# A minibinder against peptidase inhibitor family I36

The starting design was a 93-residue minibinder that laid a β-sheet against its target, a protein of peptidase inhibitor family I36. All structures and binding effects described here were computed, and none was measured.

Target sequence: MKALLRTAGIVTIASASVLTGVTAAQAAPACSTARVCLYDNYWFTGTQRTYNWVASYVGDAANDKASSIVIGPAANVQSPYVYLYRDLNYSGHAVIFRGGNAVNDLRGVSMYAGVNWDDEISSIWG

Starting binder sequence: MKPLEFLEEALKLASNITKREDGIFVRYRFTIKADEIRKIRKKYGLKIKLIQETKDGNVVEVLEADEDGKTHIVYEINLKTGLAEAEILIKKQ

Predicted starting complex, target first:
Amino acid sequence: MKALLRTAGIVTIASASVLTGVTAAQAAPACSTARVCLYDNYWFTGTQRTYNWVASYVGDAANDKASSIVIGPAANVQSPYVYLYRDLNYSGHAVIFRGGNAVNDLRGVSMYAGVNWDDEISSIWG
Amino acid sequence: MKPLEFLEEALKLASNITKREDGIFVRYRFTIKADEIRKIRKKYGLKIKLIQETKDGNVVEVLEADEDGKTHIVYEINLKTGLAEAEILIKKQ
């Protein structure tokens, strides 16, 4: 049997992204092609830091501080996904987002039981 | 799961196969029937677990990973066509 319990929070975030064109139109600022934009507070506020889709470490200032994100459009059509890792050097738990996605509150993205992605992002590959 | 065996069987049934490799990962992307990749995944994937599932219209995106995080499998399943765009990412360590 396939267990889906650990992804229920992720489905909720993706469902929120799908549910409201109004939310998408009003919530997310632009992020440049092939970039990831990390914000240190919710709803795309606080300090913005921008990264290439390959970053072995987001730096001490951004490490474990992102609370909202915008994923820029993908640079090519062969792989539209960016992988966000909890640990530096593309290690630990991962979560994926498609280019153009945004998350207004990383507390809504589950990593595992009792742990969400708020303040957890450390490296990026895409 | 044994990523090489899973990949070899999937590629026998796949089309539009592309490969990208850097110093960290090798990635394959391909098109395959959703039912076929589910069967292969069941056969080889007892150690693989669901990490993330999202839906946008008729497209379901699923991320699965093995327990040590060295292999990630993504499926973009189109519910109307029954086809999946699959991605297998393997860390080179």

The binder's Leu63, His72, Val74 and Leu89 covered a largely hydrophobic target surface formed by Tyr81, Tyr83, Ala94, Ile96 and Trp125. Around it, binder Glu61 and Glu76 formed salt bridges with target Arg98, Glu87 hydrogen-bonded to target Ser79 and Tyr83, and Lys91 reached the target's Tyr90–Ser91 loop. Each trial mutated the best design so far, called the incumbent.

## The rim near target Arg98 and Ser79

Trial 1 put tyrosine in place of Glu61 and valine in place of Leu89, and ranked level with the incumbent, so neither was kept. In a shifted pose, Tyr61 lay against target Arg98 instead of forming a salt bridge, while Valine at 89 still touched target Tyr83 and Trp125. That salt bridge seemed replaceable.

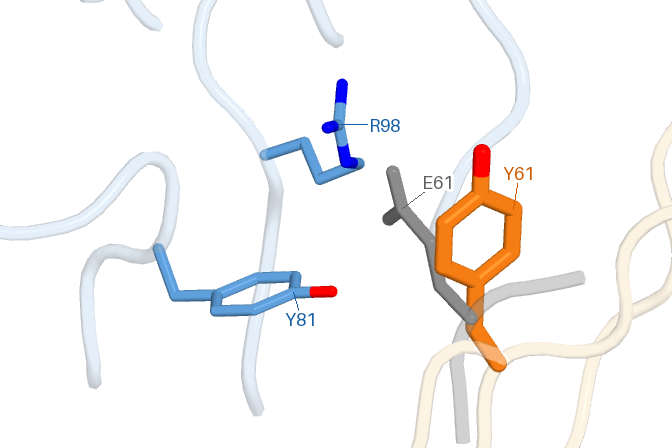
Tyrosine in place of Glu61 near target Tyr81 and Arg98, with the old side chain gray, the new one orange and target residues blue. Each close-up shows one of several predicted models, with close polar atoms joined by dashes; the discussion ignores those that don't recur across predictions.

Trial 2, tyrosine in place of Arg29, was predicted to bind far worse. The arginine had rested on target Ser79 and Pro80 from the second strand, and the variant had no reliable docking position. A rigid ring may fit this loop less easily than a flexible polar chain.

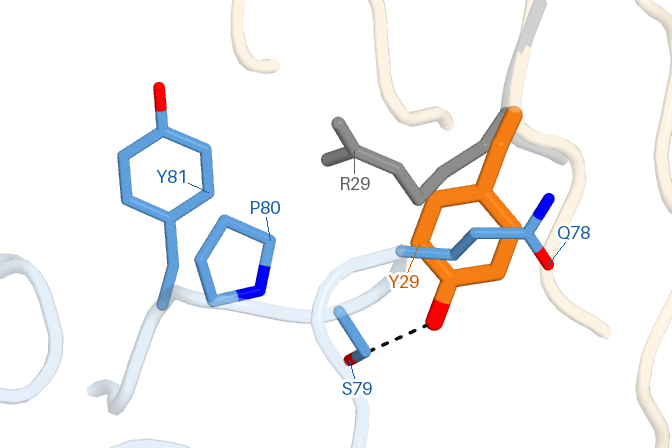
Tyrosine in place of Arg29, beside target Gln78, Ser79, Pro80 and Tyr81.

With tyrosine in place of Arg27 and arginine in place of Gln52, trial 3 ranked lower. Position 27 traded its hydrogen bond to target Ser79 for one to Trp125. Position 52 lost its bond to the backbone of target Ile96 and leaned on Phe97 instead. The binder moved, and the contacts it gained apparently did not repay those it lost.

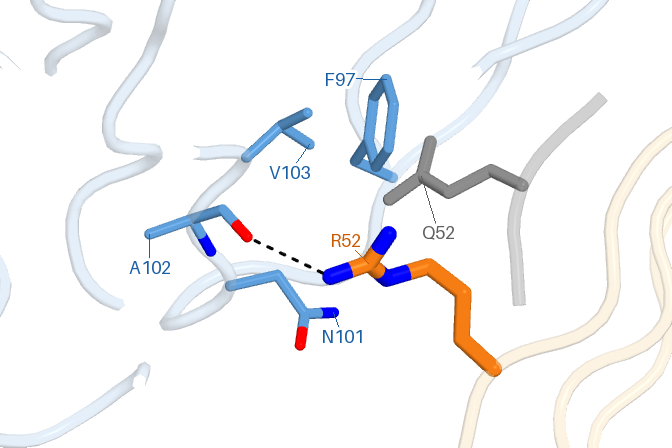
Arginine in place of Gln52 near target Phe97, Asn101, Ala102 and Val103, with the old binder overlaid on the new pose.

Trial 4 combined leucine in place of Ile51 with glutamate in place of Lys91 and ranked far lower, with no dependable pose. Ile51 had only grazed target Ala94, whereas Lys91 had hydrogen-bonded to Ser91 and the backbone of Tyr90. Glutamate cannot donate such bonds, making it the likelier culprit, though it was not tested alone.

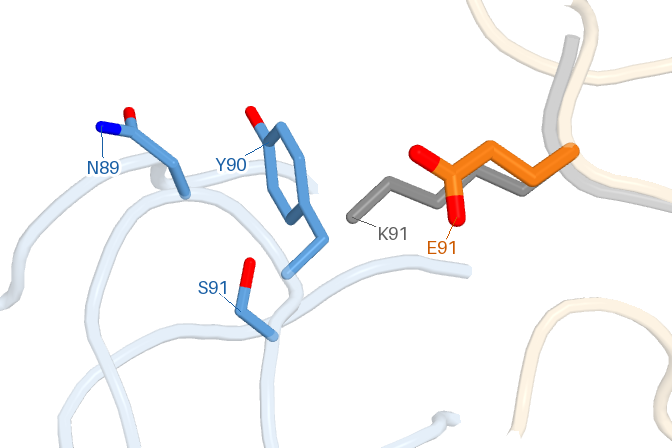
Glutamate in place of Lys91, overlaid on the earlier pose near target Asn89, Tyr90 and Ser91.

Arginine in place of Glu61 and alanine in place of Glu87 made trial 5 a far worse predicted binder, whose placement was uncertain. The first mutation turned a salt-bridge partner of target Arg98 into a like charge, and the second removed the carboxylate that bonded to target Ser79 and Tyr83. Either could have been responsible.

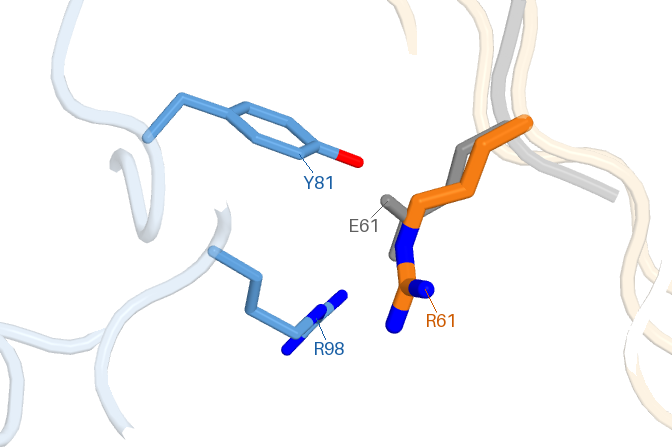
Arginine in place of Glu61, overlaid on the earlier pose beside target Tyr81 and Arg98.

## The surface around target Tyr81 and Tyr83

Trial 6 introduced lysine in place of Arg20 and serine in place of Glu76, and it ranked lower. Arg20 had touched target Trp125 and bonded to the backbone of Gly126, but in the shifted pose lysine only brushed Gln78. Serine, short and uncharged, reproduced neither Glu76's hydrogen bond to target Tyr81 nor its salt bridge with Arg98. Both sites lost contacts, so the cost could not be assigned to one.

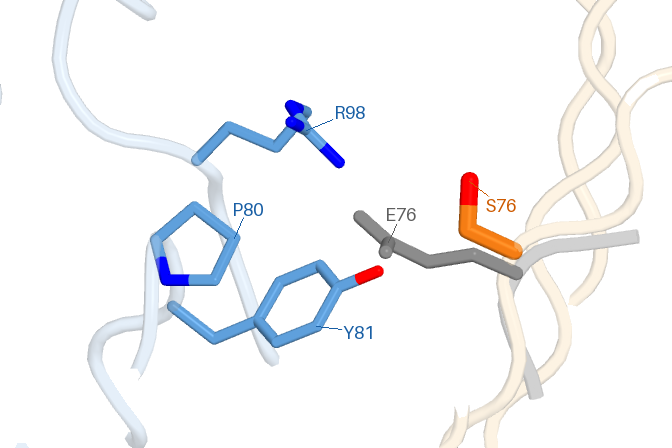
Serine in place of Glu76, with target Pro80, Tyr81 and Arg98.

Predicted binding was also worse in trial 7, with alanine in place of Val74. From the fifth strand, valine had fitted among target Tyr81, Tyr83 and Ile96. Alanine scarcely reached Ile96, and the pose moved. Valine's branched side chain probably filled a hydrophobic space that a lone methyl group could not.

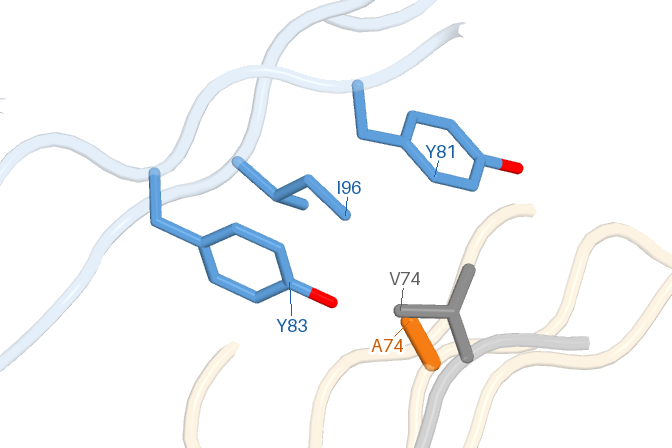
Alanine in place of Val74, among target Tyr81, Tyr83 and Ile96.

Trial 8 placed lysine at Glu87 and serine at Lys91, and ranked far lower. No trustworthy complex emerged. Lysine could not accept hydrogen bonds from the hydroxyls of target Ser79 and Tyr83, and serine was probably too short to reach the Tyr90–Ser91 loop, so both sixth-strand attachments may have failed together.

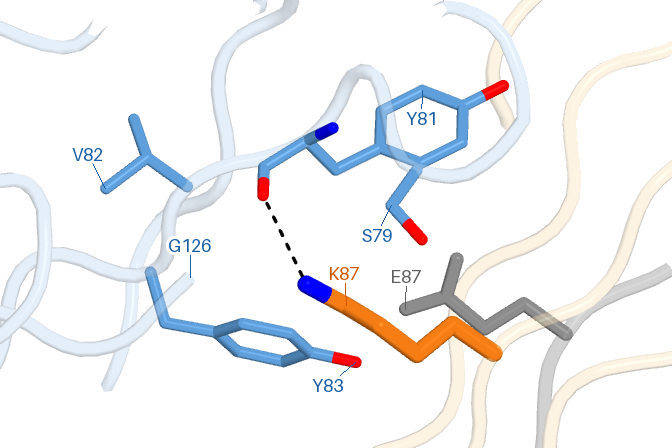
Lysine in place of Glu87, with target Ser79, Tyr81, Val82, Tyr83 and Gly126.

## The sixth strand and nearby loops

Trial 9, with asparagine in place of Gly69 and threonine in place of Glu85, ranked higher and became the incumbent. Asn69 gave a binder loop a new contact with target Gly92, and elsewhere Glu61 gained a hydrogen bond to target Tyr81. Position 85 had no lasting target contact in either form, although threonine generally suits a strand. The gain belonged to the pair.

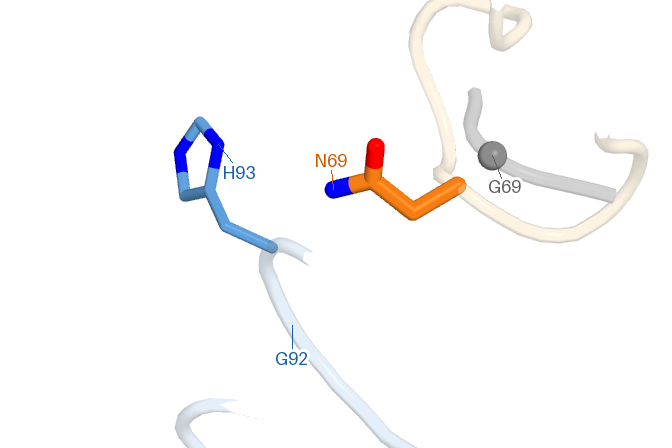
Asparagine in place of Gly69, beside target Gly92 and His93.

Leucine in place of Ile24 and asparagine in place of Glu87 sent trial 10 far down the ranking, without a convincing pose. Ile24 had rested on target Tyr90, and Glu87 had bonded to Tyr83. The leucine swap was conservative, so suspicion fell on the shorter, neutral asparagine, although every replacement of Glu87 had come with a second mutation.

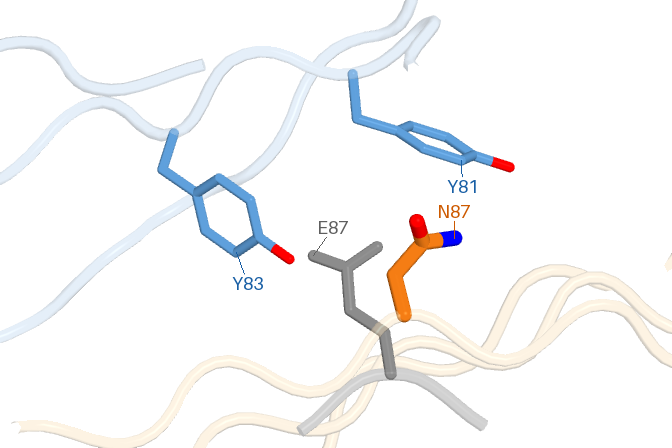
Asparagine in place of Glu87, near target Tyr81 and Tyr83.

Trial 11 put glycine in place of Leu89, was predicted to bind better, and was carried forward. Leucine's contacts with target Tyr83 and Trp125 vanished, and the binder settled differently. Its Arg20 and Asp22 let go of Trp125, while Leu50 and Gln52 met target Phe97 and Arg29 met Gln78. The benefit probably came from this repositioning, since glycine itself made no steady contact.

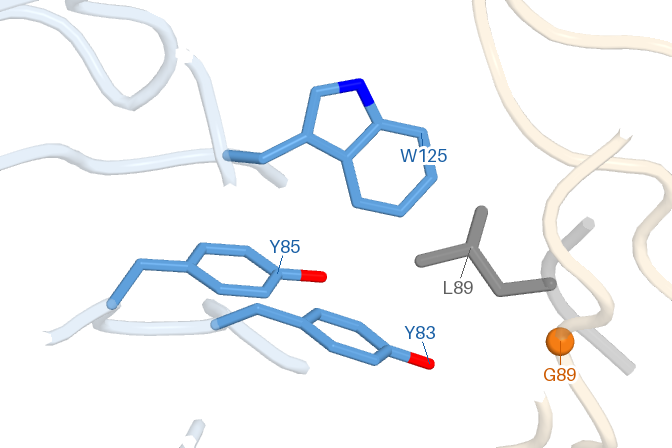
Glycine in place of Leu89, facing target Tyr83, Tyr85 and Trp125.

## The helix and the flanks of the sheet

In trial 12, glutamate in place of Leu4 ranked far lower and left the docking unresolved. Leu4 sat in the first helix with no persistent target contact, so the interface did not explain the result. A charge there may have disturbed the binder's own hydrophobic packing.

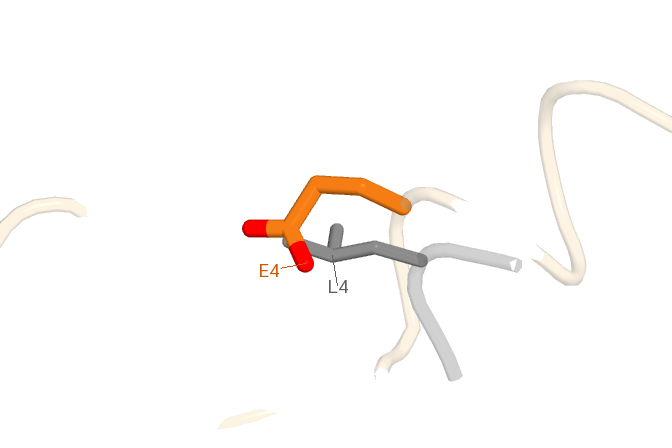
Glutamate in place of Leu4, overlaid on the earlier pose, with no target residue near enough to show.

Leucine in place of Lys49 was predicted to bind worse in trial 13. Lysine had extended from the third strand to lie against target Met111, whereas leucine only skimmed Ala94, Ser110 and Met111. Reach seemed to matter more here than added hydrophobicity.

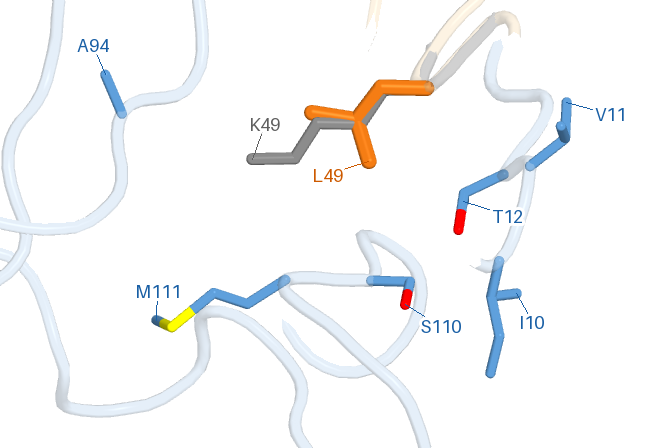
Leucine in place of Lys49 near target Ala94, Ser110, Met111 and residues 10–12, with the old binder overlaid on the new pose.

Trial 14 tried leucine in place of Phe25; the ranking hardly moved, and phenylalanine stayed. Leucine preserved the contact with target Trp125 and added Tyr83, suggesting that this site needed hydrophobic bulk but not necessarily a ring.

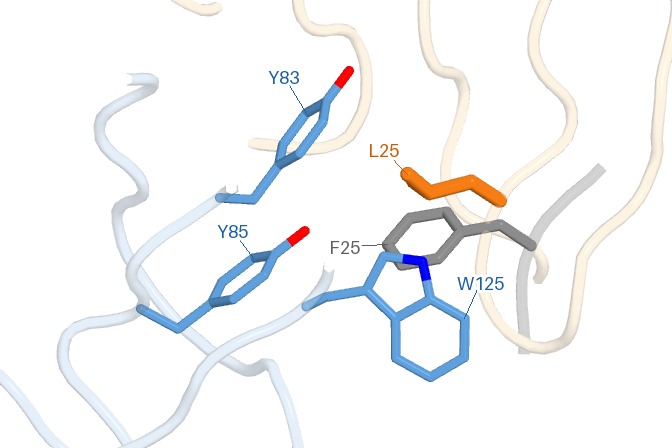
Leucine in place of Phe25, with target Tyr83, Tyr85 and Trp125.

## The target's Gln78 loop and central aromatic face

Trial 15 paired glutamine in place of Arg29 with leucine in place of Gly89. It ranked higher and took over as the incumbent. Glutamine kept arginine's hydrogen bond to the backbone of target Gln78 while shedding its packing on Gln78 and Pro80, and the restored leucine touched Tyr83. As the pose shifted, binder Phe25 met target Tyr90, Asn69 met His93 and Val74 met Ile96. Because both removing and restoring Leu89 accompanied gains, its value probably depended on the pose and the surrounding sequence.

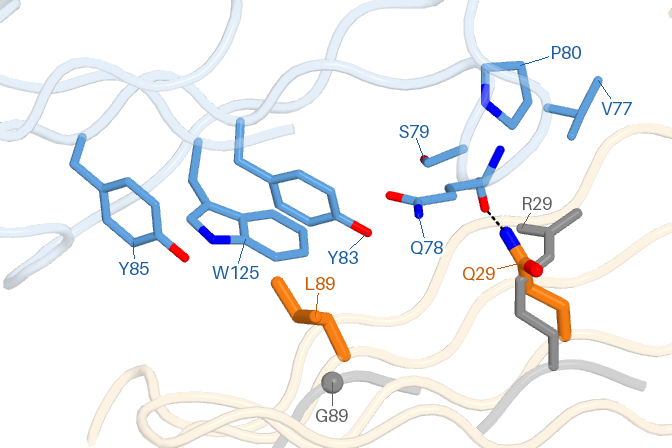
Glutamine in place of Arg29 and leucine in place of Gly89, with target residues 77–80, Tyr83, Tyr85 and Trp125.

Aspartate in place of Glu53 and methionine in place of His72 left trial 16 ranked about even, and neither was adopted. Both acids at position 53 only brushed target Asn101. Methionine extended histidine's contact with target Tyr83 to Ala94 and Ile96, but the binder moved and its Lys49 stopped packing against Met111. Gains and losses may have cancelled.

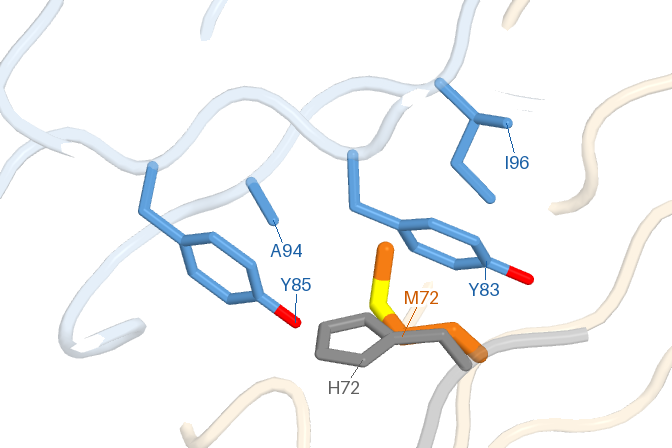
Methionine in place of His72, among target Tyr83, Tyr85, Ala94 and Ile96.

Trial 17, proline in place of Leu89, was predicted to bind far worse and yielded no credible pose. Lost packing on target Tyr83 was an unlikely full explanation, since glycine had been tolerated. Proline lacks a backbone amide hydrogen and probably disrupted the sixth strand, which also carried Glu87 and Lys91.

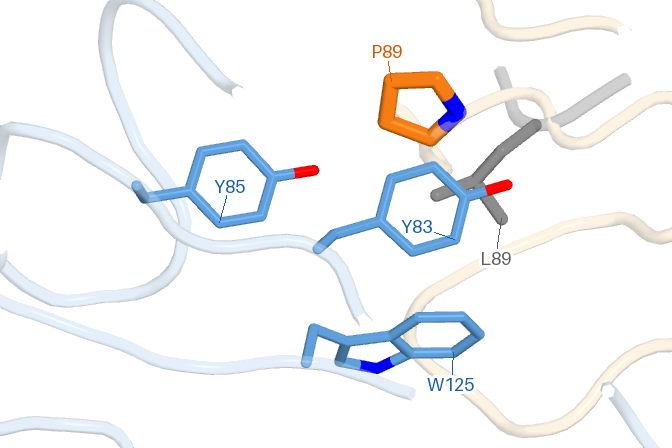
Proline in place of Leu89, overlaid on the earlier pose near target Tyr83, Tyr85 and Trp125.

With tryptophan in place of Val74 and alanine in place of Glu76, trial 18 ranked far lower and could not be placed reliably. Tryptophan may have overfilled valine's space against target Tyr81 and Ile96, while alanine removed the group that bonded to Tyr81 and Arg98. The two effects could not be separated.

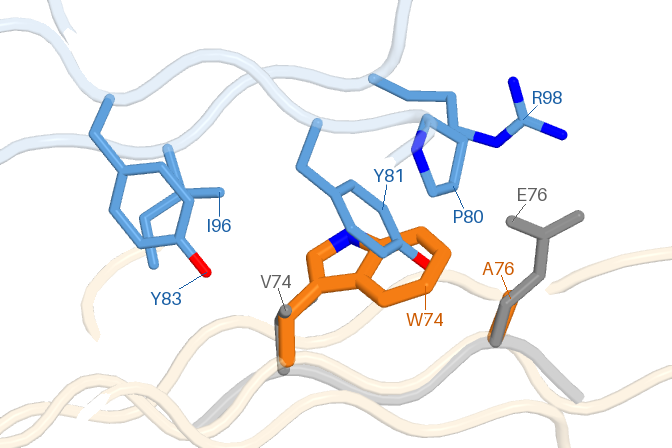
Tryptophan in place of Val74 and alanine in place of Glu76, overlaid on the earlier pose near target Pro80, Tyr81, Tyr83, Ile96 and Arg98.

Trial 19 put tyrosine in place of the binder's Ile90, left predicted binding essentially unchanged, and was not retained. Neither side chain engaged the target steadily, consistent with a position facing away from it. Binder Ile24 lost its contact with target Tyr90 and Lys91 its bond to Ser91, at no evident cost.

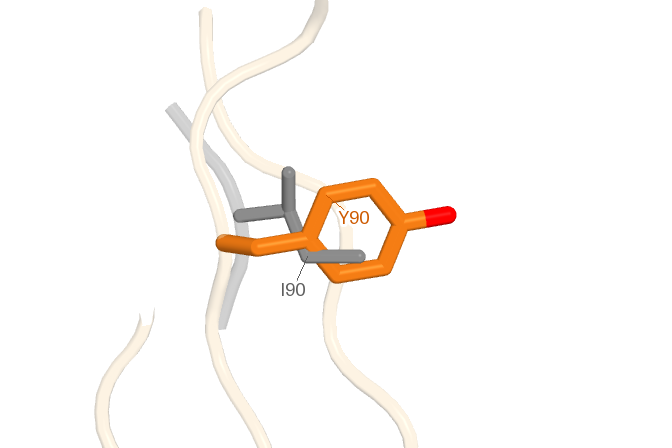
Tyrosine in place of binder Ile90, with no target residue close enough to appear.

## The complete interface

The best design came from trial 15. It ranked far higher than the start and had a confidently predicted interface. It differed by glutamine in place of Arg29, asparagine in place of Gly69 and threonine in place of Glu85.

Final binder sequence: MKPLEFLEEALKLASNITKREDGIFVRYQFTIKADEIRKIRKKYGLKIKLIQETKDGNVVEVLEADEDNKTHIVYEINLKTGLATAEILIKKQ

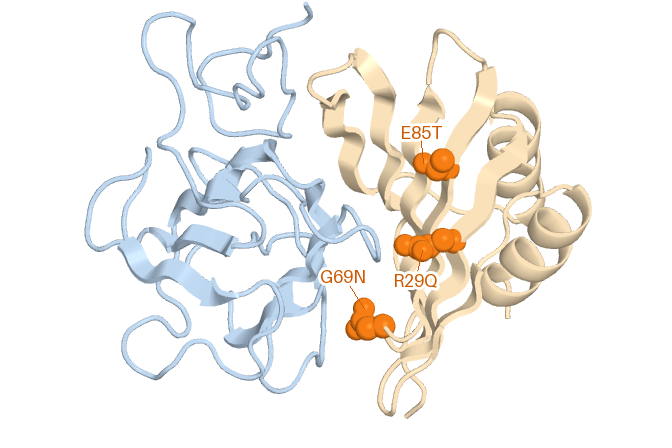
The final complex, with the target pale blue, the binder pale orange and side chains that differ from the start as orange spheres.

The predictions favored a sheet that covered target Tyr81, Tyr83 and Ile96 with moderately sized side chains, notably valine at binder position 74, supported by Val62, His72 and Leu89. Hydrophobic residues at binder positions 24, 25 and 50 met target Tyr90, Trp125 and Phe97. Positions 25, 72 and 89 allowed some latitude.

Around that center, the predictions favored polar side chains with enough reach: Glu76 for target Tyr81 and Arg98, Glu87 for Ser79 and Tyr83, Lys91 for the Tyr90–Ser91 loop, and Lys49 for Met111. Binder Gln29 and Gln52 bonded to exposed target backbone, and Asn69 rested on Gly92 and His93. Apart from Lys49, the support for these choices came from paired mutations.

Single mutations argued against alanine at binder position 74, tyrosine at 29, leucine at 49, proline at 89 and glutamate at 4. Less directly, the predictions disfavored replacing Glu76, Glu87 or Lys91, crowding position 74, or setting a positive charge opposite target Arg98.